Mutating a nanobody against ribosomal protein bS6

The target is small ribosomal subunit protein bS6 from Bacillota: MREYETMYILDPELDEESINGLVDKFKALIEERGGEVKEIDRWGKRRLAYPISHRKEGYYVVMNFSATPSAAQEMERVFKITTGVLRHIIFRKDK

The starting binder is a nanobody, numbered sequentially along its chain: QVQLQESGGGLVQAGGSLRLSCAAAGRLSDNIFFGWFRQAPGKEREFVGTMKWSTGGTYYADSVKGRFIISRDNAKNTVYLQMNSLKPEDTAVYYCAAMTFDRSSNEVPAYWGQGTQVTVSS

The predicted pose of the binder on its target:
Amino acid sequence: MREYETMYILDPELDEESINGLVDKFKALIEERGGEVKEIDRWGKRRLAYPISHRKEGYYVVMNFSATPSAAQEMERVFKITTGVLRHIIFRKDK
Amino acid sequence: QVQLQESGGGLVQAGGSLRLSCAAAGRLSDNIFFGWFRQAPGKEREFVGTMKWSTGGTYYADSVKGRFIISRDNAKNTVYLQMNSLKPEDTAVYYCAAMTFDRSSNEVPAYWGQGTQVTVSS
């Protein structure tokens, strides 16, 4: 088990139900693989530092979790193929 | 109020290596992320990798993972991009950015360097 922090940016045109569904999807992905989601912080819509796919805004979510490396890798794979995820980063937390 | 100055760009043969530097002047808060981006002619600016300044944690785009290494020198307030095993498709103008992520703000302020050209010949 390792400690992680991820930040992902969702399409700002998604409605609230769709955003909630995606946040729940990634939480469940970690939990179903034996991980623990410690905190989900929804920062909401923010003006992007640079445009992504011609969008000037994005919906930011920060999630702190513990997981196996394989579970974190699976979440990264799913981020890449999920419609509505504009960008993601995943950091291992150092002690 | 962060000022960034990039250096180290140039011409290199495929398979070669190059190290870019991004020197930061001004106040560095704990919330700063440094990013490397690149833009090839006629293409959109592409994310290369980022470092969380406070921890040194890094994250890379798939296209450069395993070949590029972001490091820092805290004493010099400088972030480096070590580019190894360079390919012609790595040819681009490379930009450094300092970005502040603060949950209380409606914006992600970013400060950009001027860019430095990297050309990889076959």

All structures and effects on binding described here are computer predictions, not measurements.

The binder's K52, in CDR2, forms a salt bridge with the target's E5. If we make K52H, do we lose predicted affinity? Yes, it falls sharply, and the mutant cannot be placed reliably on the target. Histidine is shorter and mostly uncharged, so it probably cannot replace lysine in that pairing. We keep the starting design.

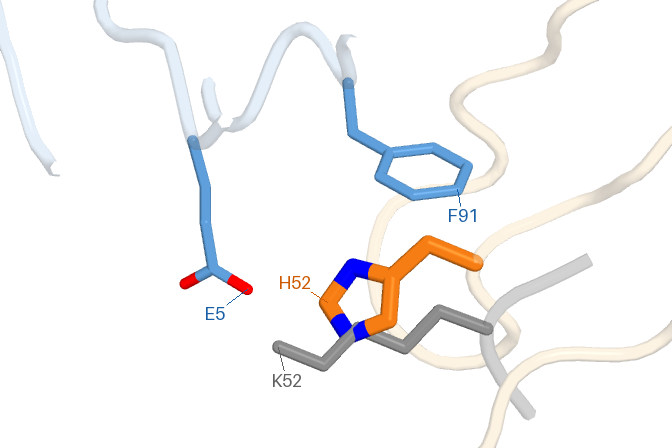
K52H near the target's E5 and F91, with the old side chain gray, the new one orange and target residues blue. These views use one predicted model apiece and draw its polar contacts as dashes; the text goes by what most predictions agree on, which may be fewer bonds.

Besides K52 and its salt bridge, the binder has V108 in CDR3, which rests against the target's A49 and Y60 and pairs backbone to backbone with its R47. Is K52R/V108I expected to increase affinity? No, little change is expected. Arginine keeps the bridge and touches the target's F91, while isoleucine keeps valine's contacts. Both preserve the original chemistry, though opposing effects could be hidden. The starting design stays.

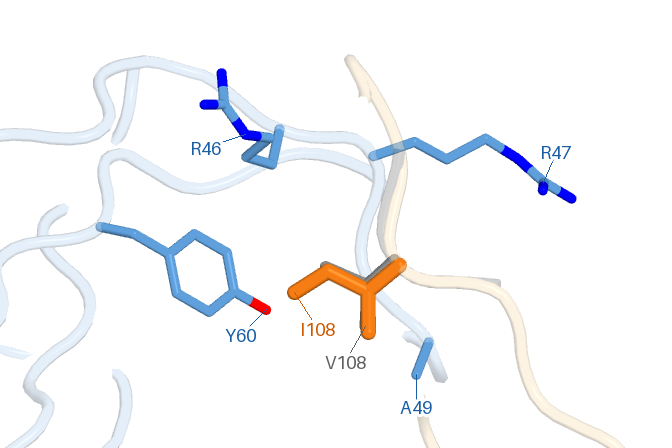
V108I with the target's R46, R47, A49 and Y60.

The binder's Y59 hydrogen-bonds to the target's E76 and H88 and lies against I89 and I90. Its CDR2 neighbor T58 grazes the target's I90 and F91. In CDR3, F101 sits against the target's M7, W43 and Y60, and D102 brushes W43 and R46. Is predicted binding gained or reduced with T58F/Y59R/F101Y/D102A? Greatly reduced, with no dependable pose. Disturbing two well-connected aromatic residues is a plausible cause, but the mutations cannot be judged separately, and we drop them.

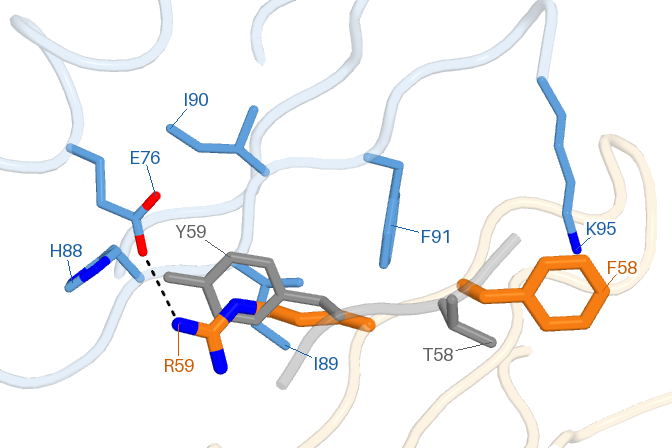
Y59R and T58F with the target's E76, H88, I89, I90, F91 and K95.

The binder's V108 still lies against the target's A49 and Y60. If we make V108I alone, do we lose predicted affinity? No, we gain it. Isoleucine keeps those contacts and the backbone pairing and also touches the target's R46, although the binder's F47 leaves the target's R87. The extra carbon probably fills the space better, which suggests that K52R offset this gain earlier. This mutant is the best design so far.

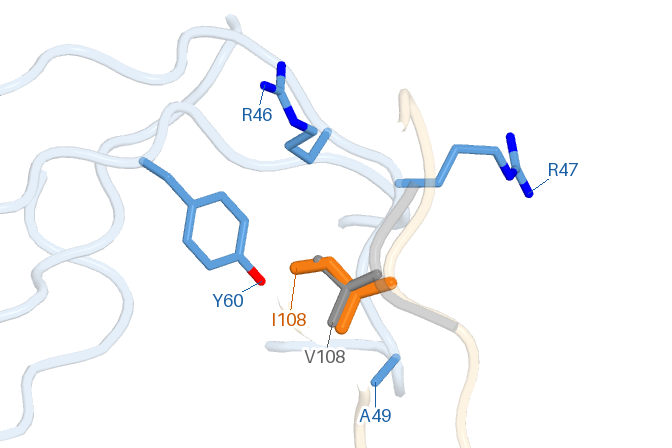
V108I beside the target's R46, R47, A49 and Y60.

In CDR2, K52 pairs with the target's E5 and Y59 bonds to its E76 and H88. In CDR3, N106 forms a backbone bond with the target's R47, and E107 leans on that same residue. Is K52V/Y59Q/N106S/E107W expected to increase affinity? No, a large decrease is expected, and no clear pose emerges. Valine cannot form a salt bridge and glutamine lacks tyrosine's ring, either of which might be responsible. None of these mutations is kept.

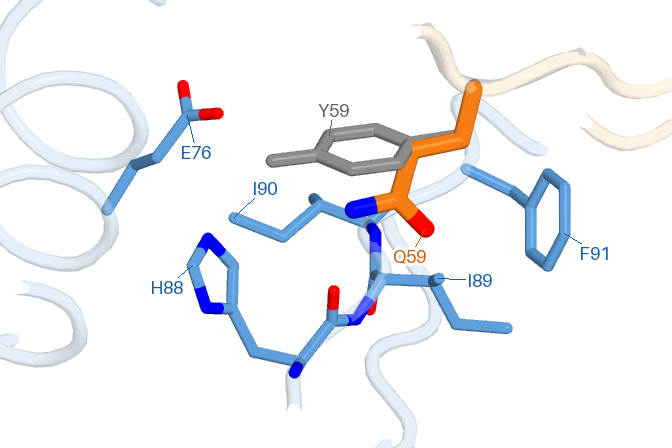
Y59Q with the target's E76, H88, I89, I90 and F91, the two designs superimposed.

The binder's F33, in CDR1, touches the target's I89 and F91. In CDR3, I108 sits among the target's R46, A49 and Y60, while M99 and A110 graze A49. Is predicted binding gained or reduced with F33L/M99E/I108V/A110E? Reduced. Both glutamates reach A49, but leucine retains only F91 and valine only R46, and the backbone bonds from binder positions 106 and 108 to the target's R47 disappear. Valine held its bond in the starting design, so the other mutations probably help unsettle the loop. We discard this mutant.

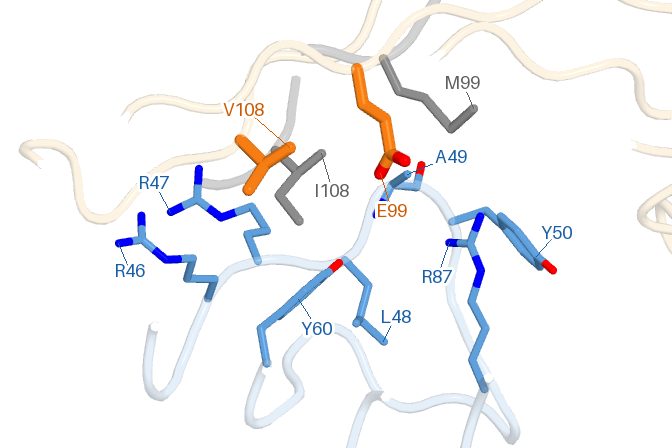
I108V and M99E with the target's R46 to Y50, Y60 and R87.

G57 in CDR2 only skims the target's F91. R103 in CDR3 has a salt bridge to the target's D41, contact with W43 and a backbone hydrogen bond with R46. If we make G57D/R103K, do we lose predicted affinity? No, we gain it. Lysine preserves those interactions and aspartate settles against F91, although the binder's K65 loses a bridge to the target's E76. The added contact may help, but neither mutation can be credited alone. Both are carried forward.

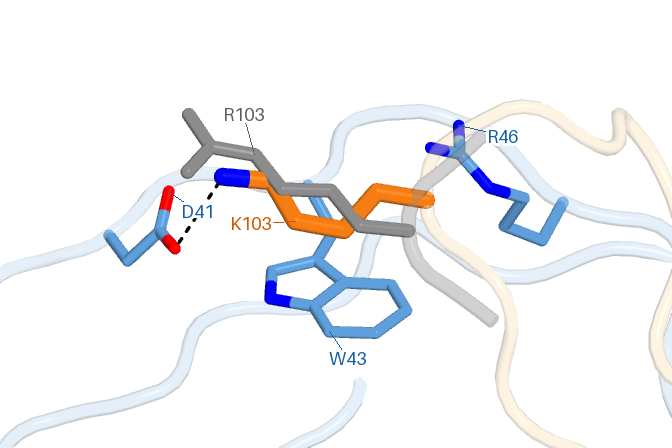
R103K with the target's D41, W43 and R46.

S105 in CDR3 makes a backbone hydrogen bond with the target's R46. Is S105Y expected to increase affinity? No, a decrease is expected. The binder adopts a different pose, with the tyrosine bonded to the target's E5 and lying against M7, W43, V62, I89 and F91. The bulky ring may not suit the original arrangement, and its new contacts apparently do not make up for the move. Serine stays.

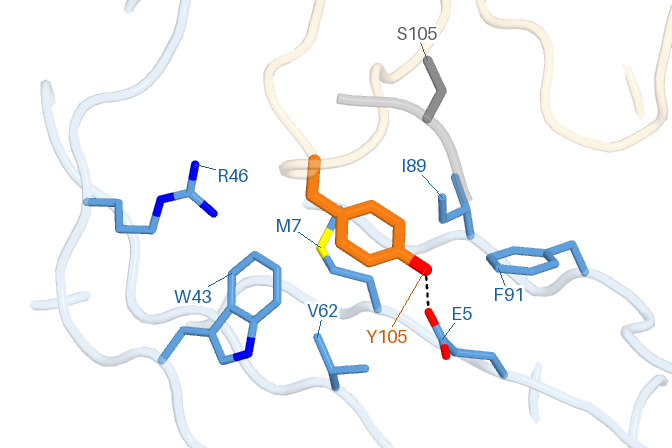
S105Y with the target's E5, M7, W43, R46, V62, I89 and F91, the two designs superimposed.

The binder's Y59 bonds to the target's E76 and H88 while covering I89, I90 and F91. Is predicted binding gained or reduced with Y59H? Greatly reduced, and the placement of the binder becomes uncertain. Histidine is aromatic and can form hydrogen bonds, but it probably lacks the reach and nonpolar surface to do both of tyrosine's jobs. We keep Y59.

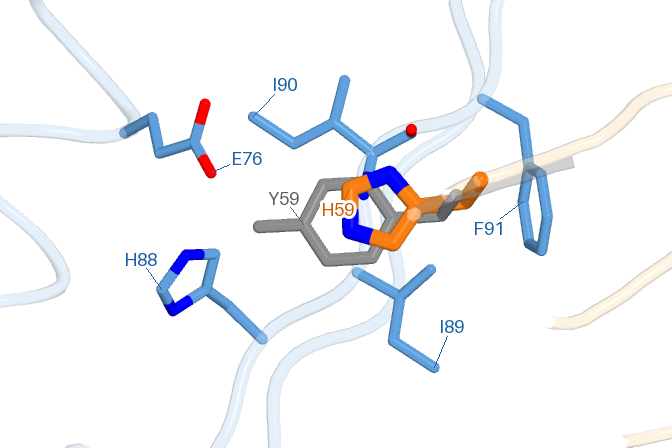
Y59H with the target's E76, H88, I89, I90 and F91.

The binder's F33 shares the target's I89 and F91 with Y59, which also bonds to E76 and H88. If we make F33D/Y59F, do we lose predicted affinity? Yes, it falls steeply. Phenylalanine stays in place without tyrosine's hydrogen bonds, aspartate hardly reaches F91, and CDR3 loses contacts with the target's A49 and Y60. Both the missing hydroxyl and a charge beside nonpolar residues could contribute. Neither mutation is kept.

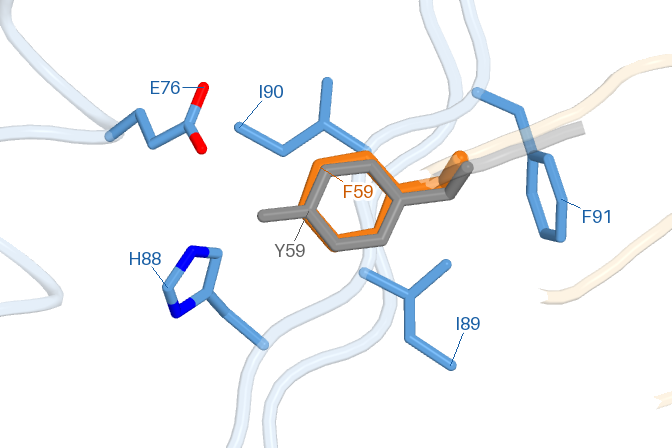
Y59F with the target's E76, H88, I89, I90 and F91.

The binder's T58 grazes the target's I90 and F91, S105 has its backbone bond with R46, and N106 and E107 lie along the target's R47. Is T58R/S105K/N106P/E107V expected to increase affinity? Yes, an increase is expected. The contacts are essentially the same, so they do not explain it. Proline might stiffen the loop, and the added positive charge might suit this somewhat acidic target, but neither idea is tested alone. This becomes the best design so far.

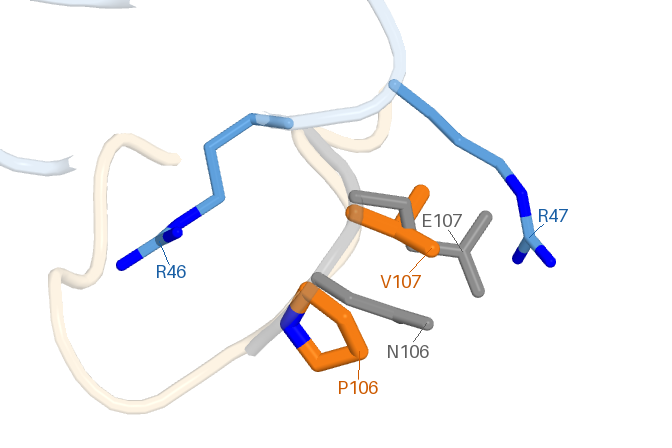
N106P and E107V with the target's R46 and R47.

The binder's R58 makes only glancing contact with the target's I90 and F91. Is predicted binding gained or reduced with R58K? Neither, it is about the same. Lysine touches them just as lightly, so the choice between these positive side chains seems to matter little. We keep arginine.

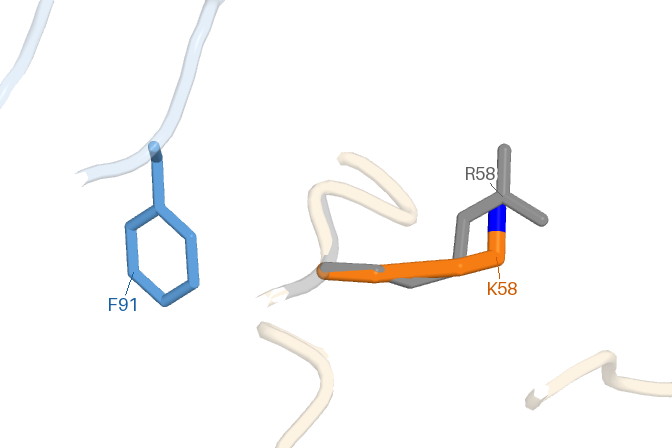
R58K near the target's F91.

In CDR3, D102 brushes the target's W43 and R46, P106 and I108 pair with the backbone of its R47, and I108 and A110 touch its A49. If we make D102E/P106L/I108L/A110P, do we lose predicted affinity? Yes, by a wide margin, and no trustworthy pose is found. Removing one proline and adding another could reshape the stretch that meets the target's backbone, though the other mutations may matter too. All are dropped.

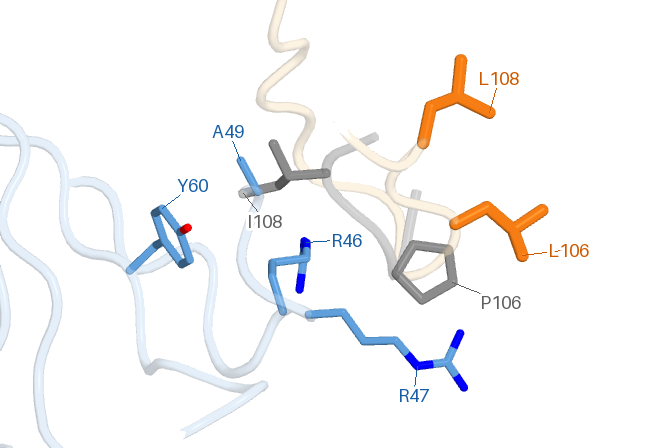
I108L and P106L with the target's R46, R47, A49 and Y60, the two designs superimposed.

The binder's D57 touches the target's F91, and K103 bridges to the target's D41 alongside W43. Is D57M/K103H expected to increase affinity? No, a large decrease is expected. Methionine touches F91 and the target's K93, and histidine hydrogen-bonds to D41 and W43, but the salt bridge is gone and the binder's F33 loses the target's I89. The missing positive charge is a likely cause, though D57M may share the blame. We keep D57 and K103.

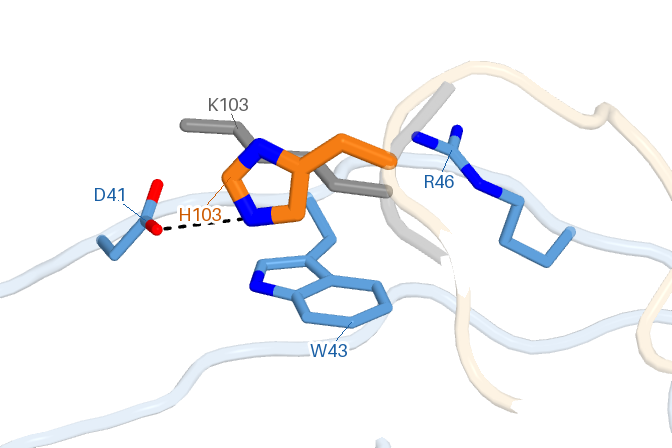
K103H with the target's D41, W43 and R46.

A110 in CDR3 rests on the target's A49. Is predicted binding gained or reduced with A110I? Neither, it hardly changes. Isoleucine and the binder's W112 meet the target's Y50, and I108 gains contact with L48 and a backbone bond to A49. Meanwhile the binder's F37 and M99 lose Y50 and A49, respectively, so gains and losses appear to cancel. Alanine stays.

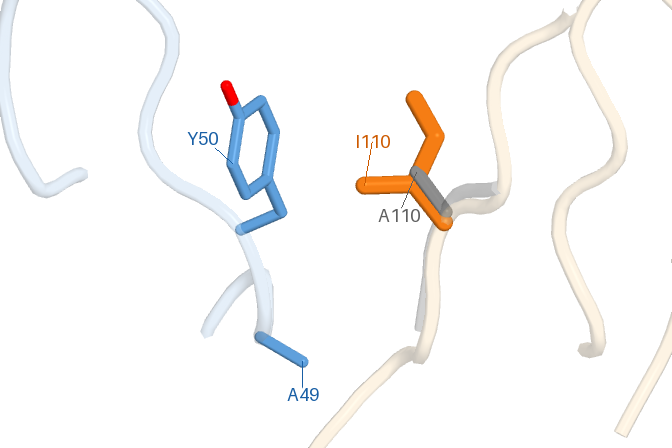
A110I with the target's A49 and Y50.

The binder's R58 and D102 touch the target only lightly, Y59 bonds to the target's E76 and H88, and P106 pairs with the backbone of its R47. If we make R58Y/Y59L/D102F/P106W, do we lose predicted affinity? Yes, it drops a long way, leaving no reliable pose. Leucine cannot supply tyrosine's hydrogen bonds, in keeping with the other Y59 replacements, and the new rings may also crowd the interface. We discard this mutant.

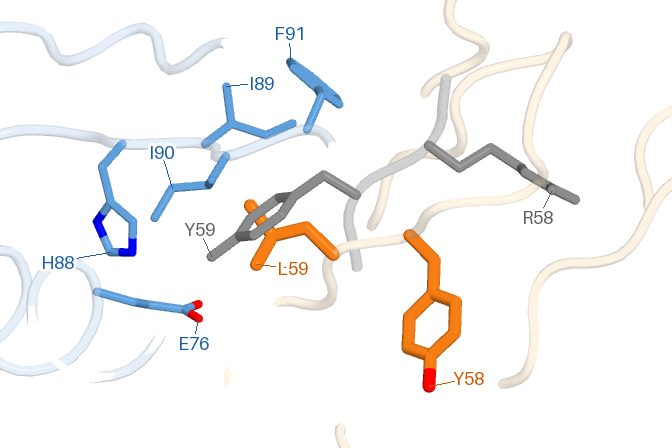
Y59L and R58Y with the target's E76, H88, I89, I90 and F91.

T100 in CDR3 has no consistent contact with the target. Is T100D expected to increase affinity? Yes, an increase is expected. Aspartate has no lasting contact either, but the binder's F33 now reaches the target's M7. The effect is probably indirect, perhaps through the shape of the loop. This mutant is now the best design so far.

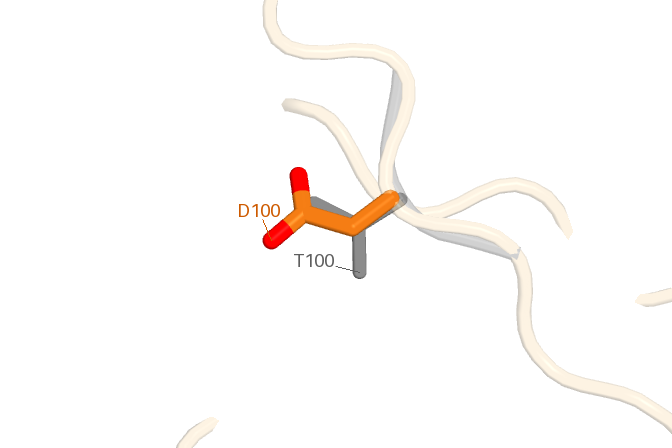
T100D, with no target residue close enough to be drawn.

The binder's K103 bridges to the target's D41, lies against W43 and has a backbone bond with R46. Is predicted binding gained or reduced with K103E? Greatly reduced, and the binder has no well-defined placement. Glutamate would put a negative charge opposite D41, probably turning attraction into repulsion. We keep lysine.

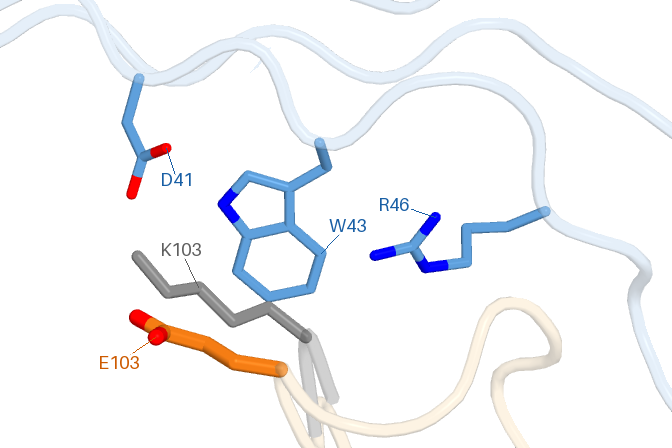
K103E with the target's D41, W43 and R46, the two designs superimposed.

The best design overall carries G57D/T58R/T100D/R103K/S105K/N106P/E107V/V108I. Its interface is modelled with confidence, and it is predicted to bind far better than the starting design.

Its sequence is: QVQLQESGGGLVQAGGSLRLSCAAAGRLSDNIFFGWFRQAPGKEREFVGTMKWSTGDRYYADSVKGRFIISRDNAKNTVYLQMNSLKPEDTAVYYCAAMDFDKSKPVIPAYWGQGTQVTVSS

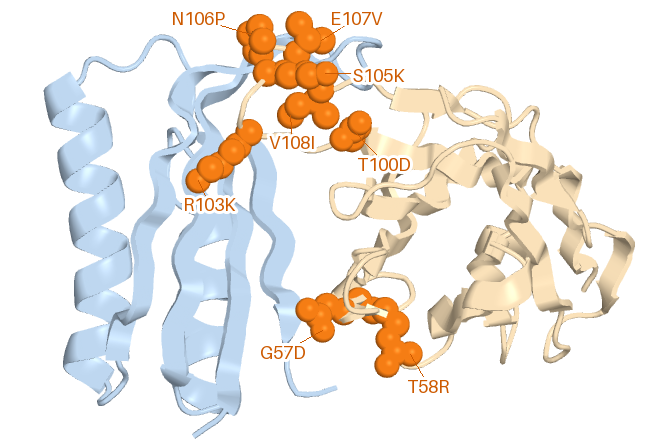
The whole final complex, with the target pale blue, the binder pale orange and side chains that differ from the start as orange spheres.

Against this target, the predictions favor positive side chains opposite its E5 and D41, at binder positions 52 and 103. Lysine serves at both, and arginine also forms the bridges. They favor tyrosine at binder position 59, where it bonds to the target's E76 and H88 and covers I89 to F91. Every mutant replacing it fares much worse, though only histidine is tested alone. The binder's F33 and F101 cover the target's M7, W43, Y60, I89 and F91 between them and look worth keeping, although neither is mutated singly.

The predictions also favor a CDR3 that runs along the target's R46 to A49, held by backbone bonds from positions 103, 105, 106 and 108. Isoleucine is preferred to valine at 108, and aspartate at 100 helps without a steady contact of its own. Binder positions 58 and 110 tolerate some variation. The changes to avoid are histidine at 52 or 59, loss or reversal of the positive charge at 103, tyrosine at 105, and combinations that disturb the backbone pairing with the target's R47.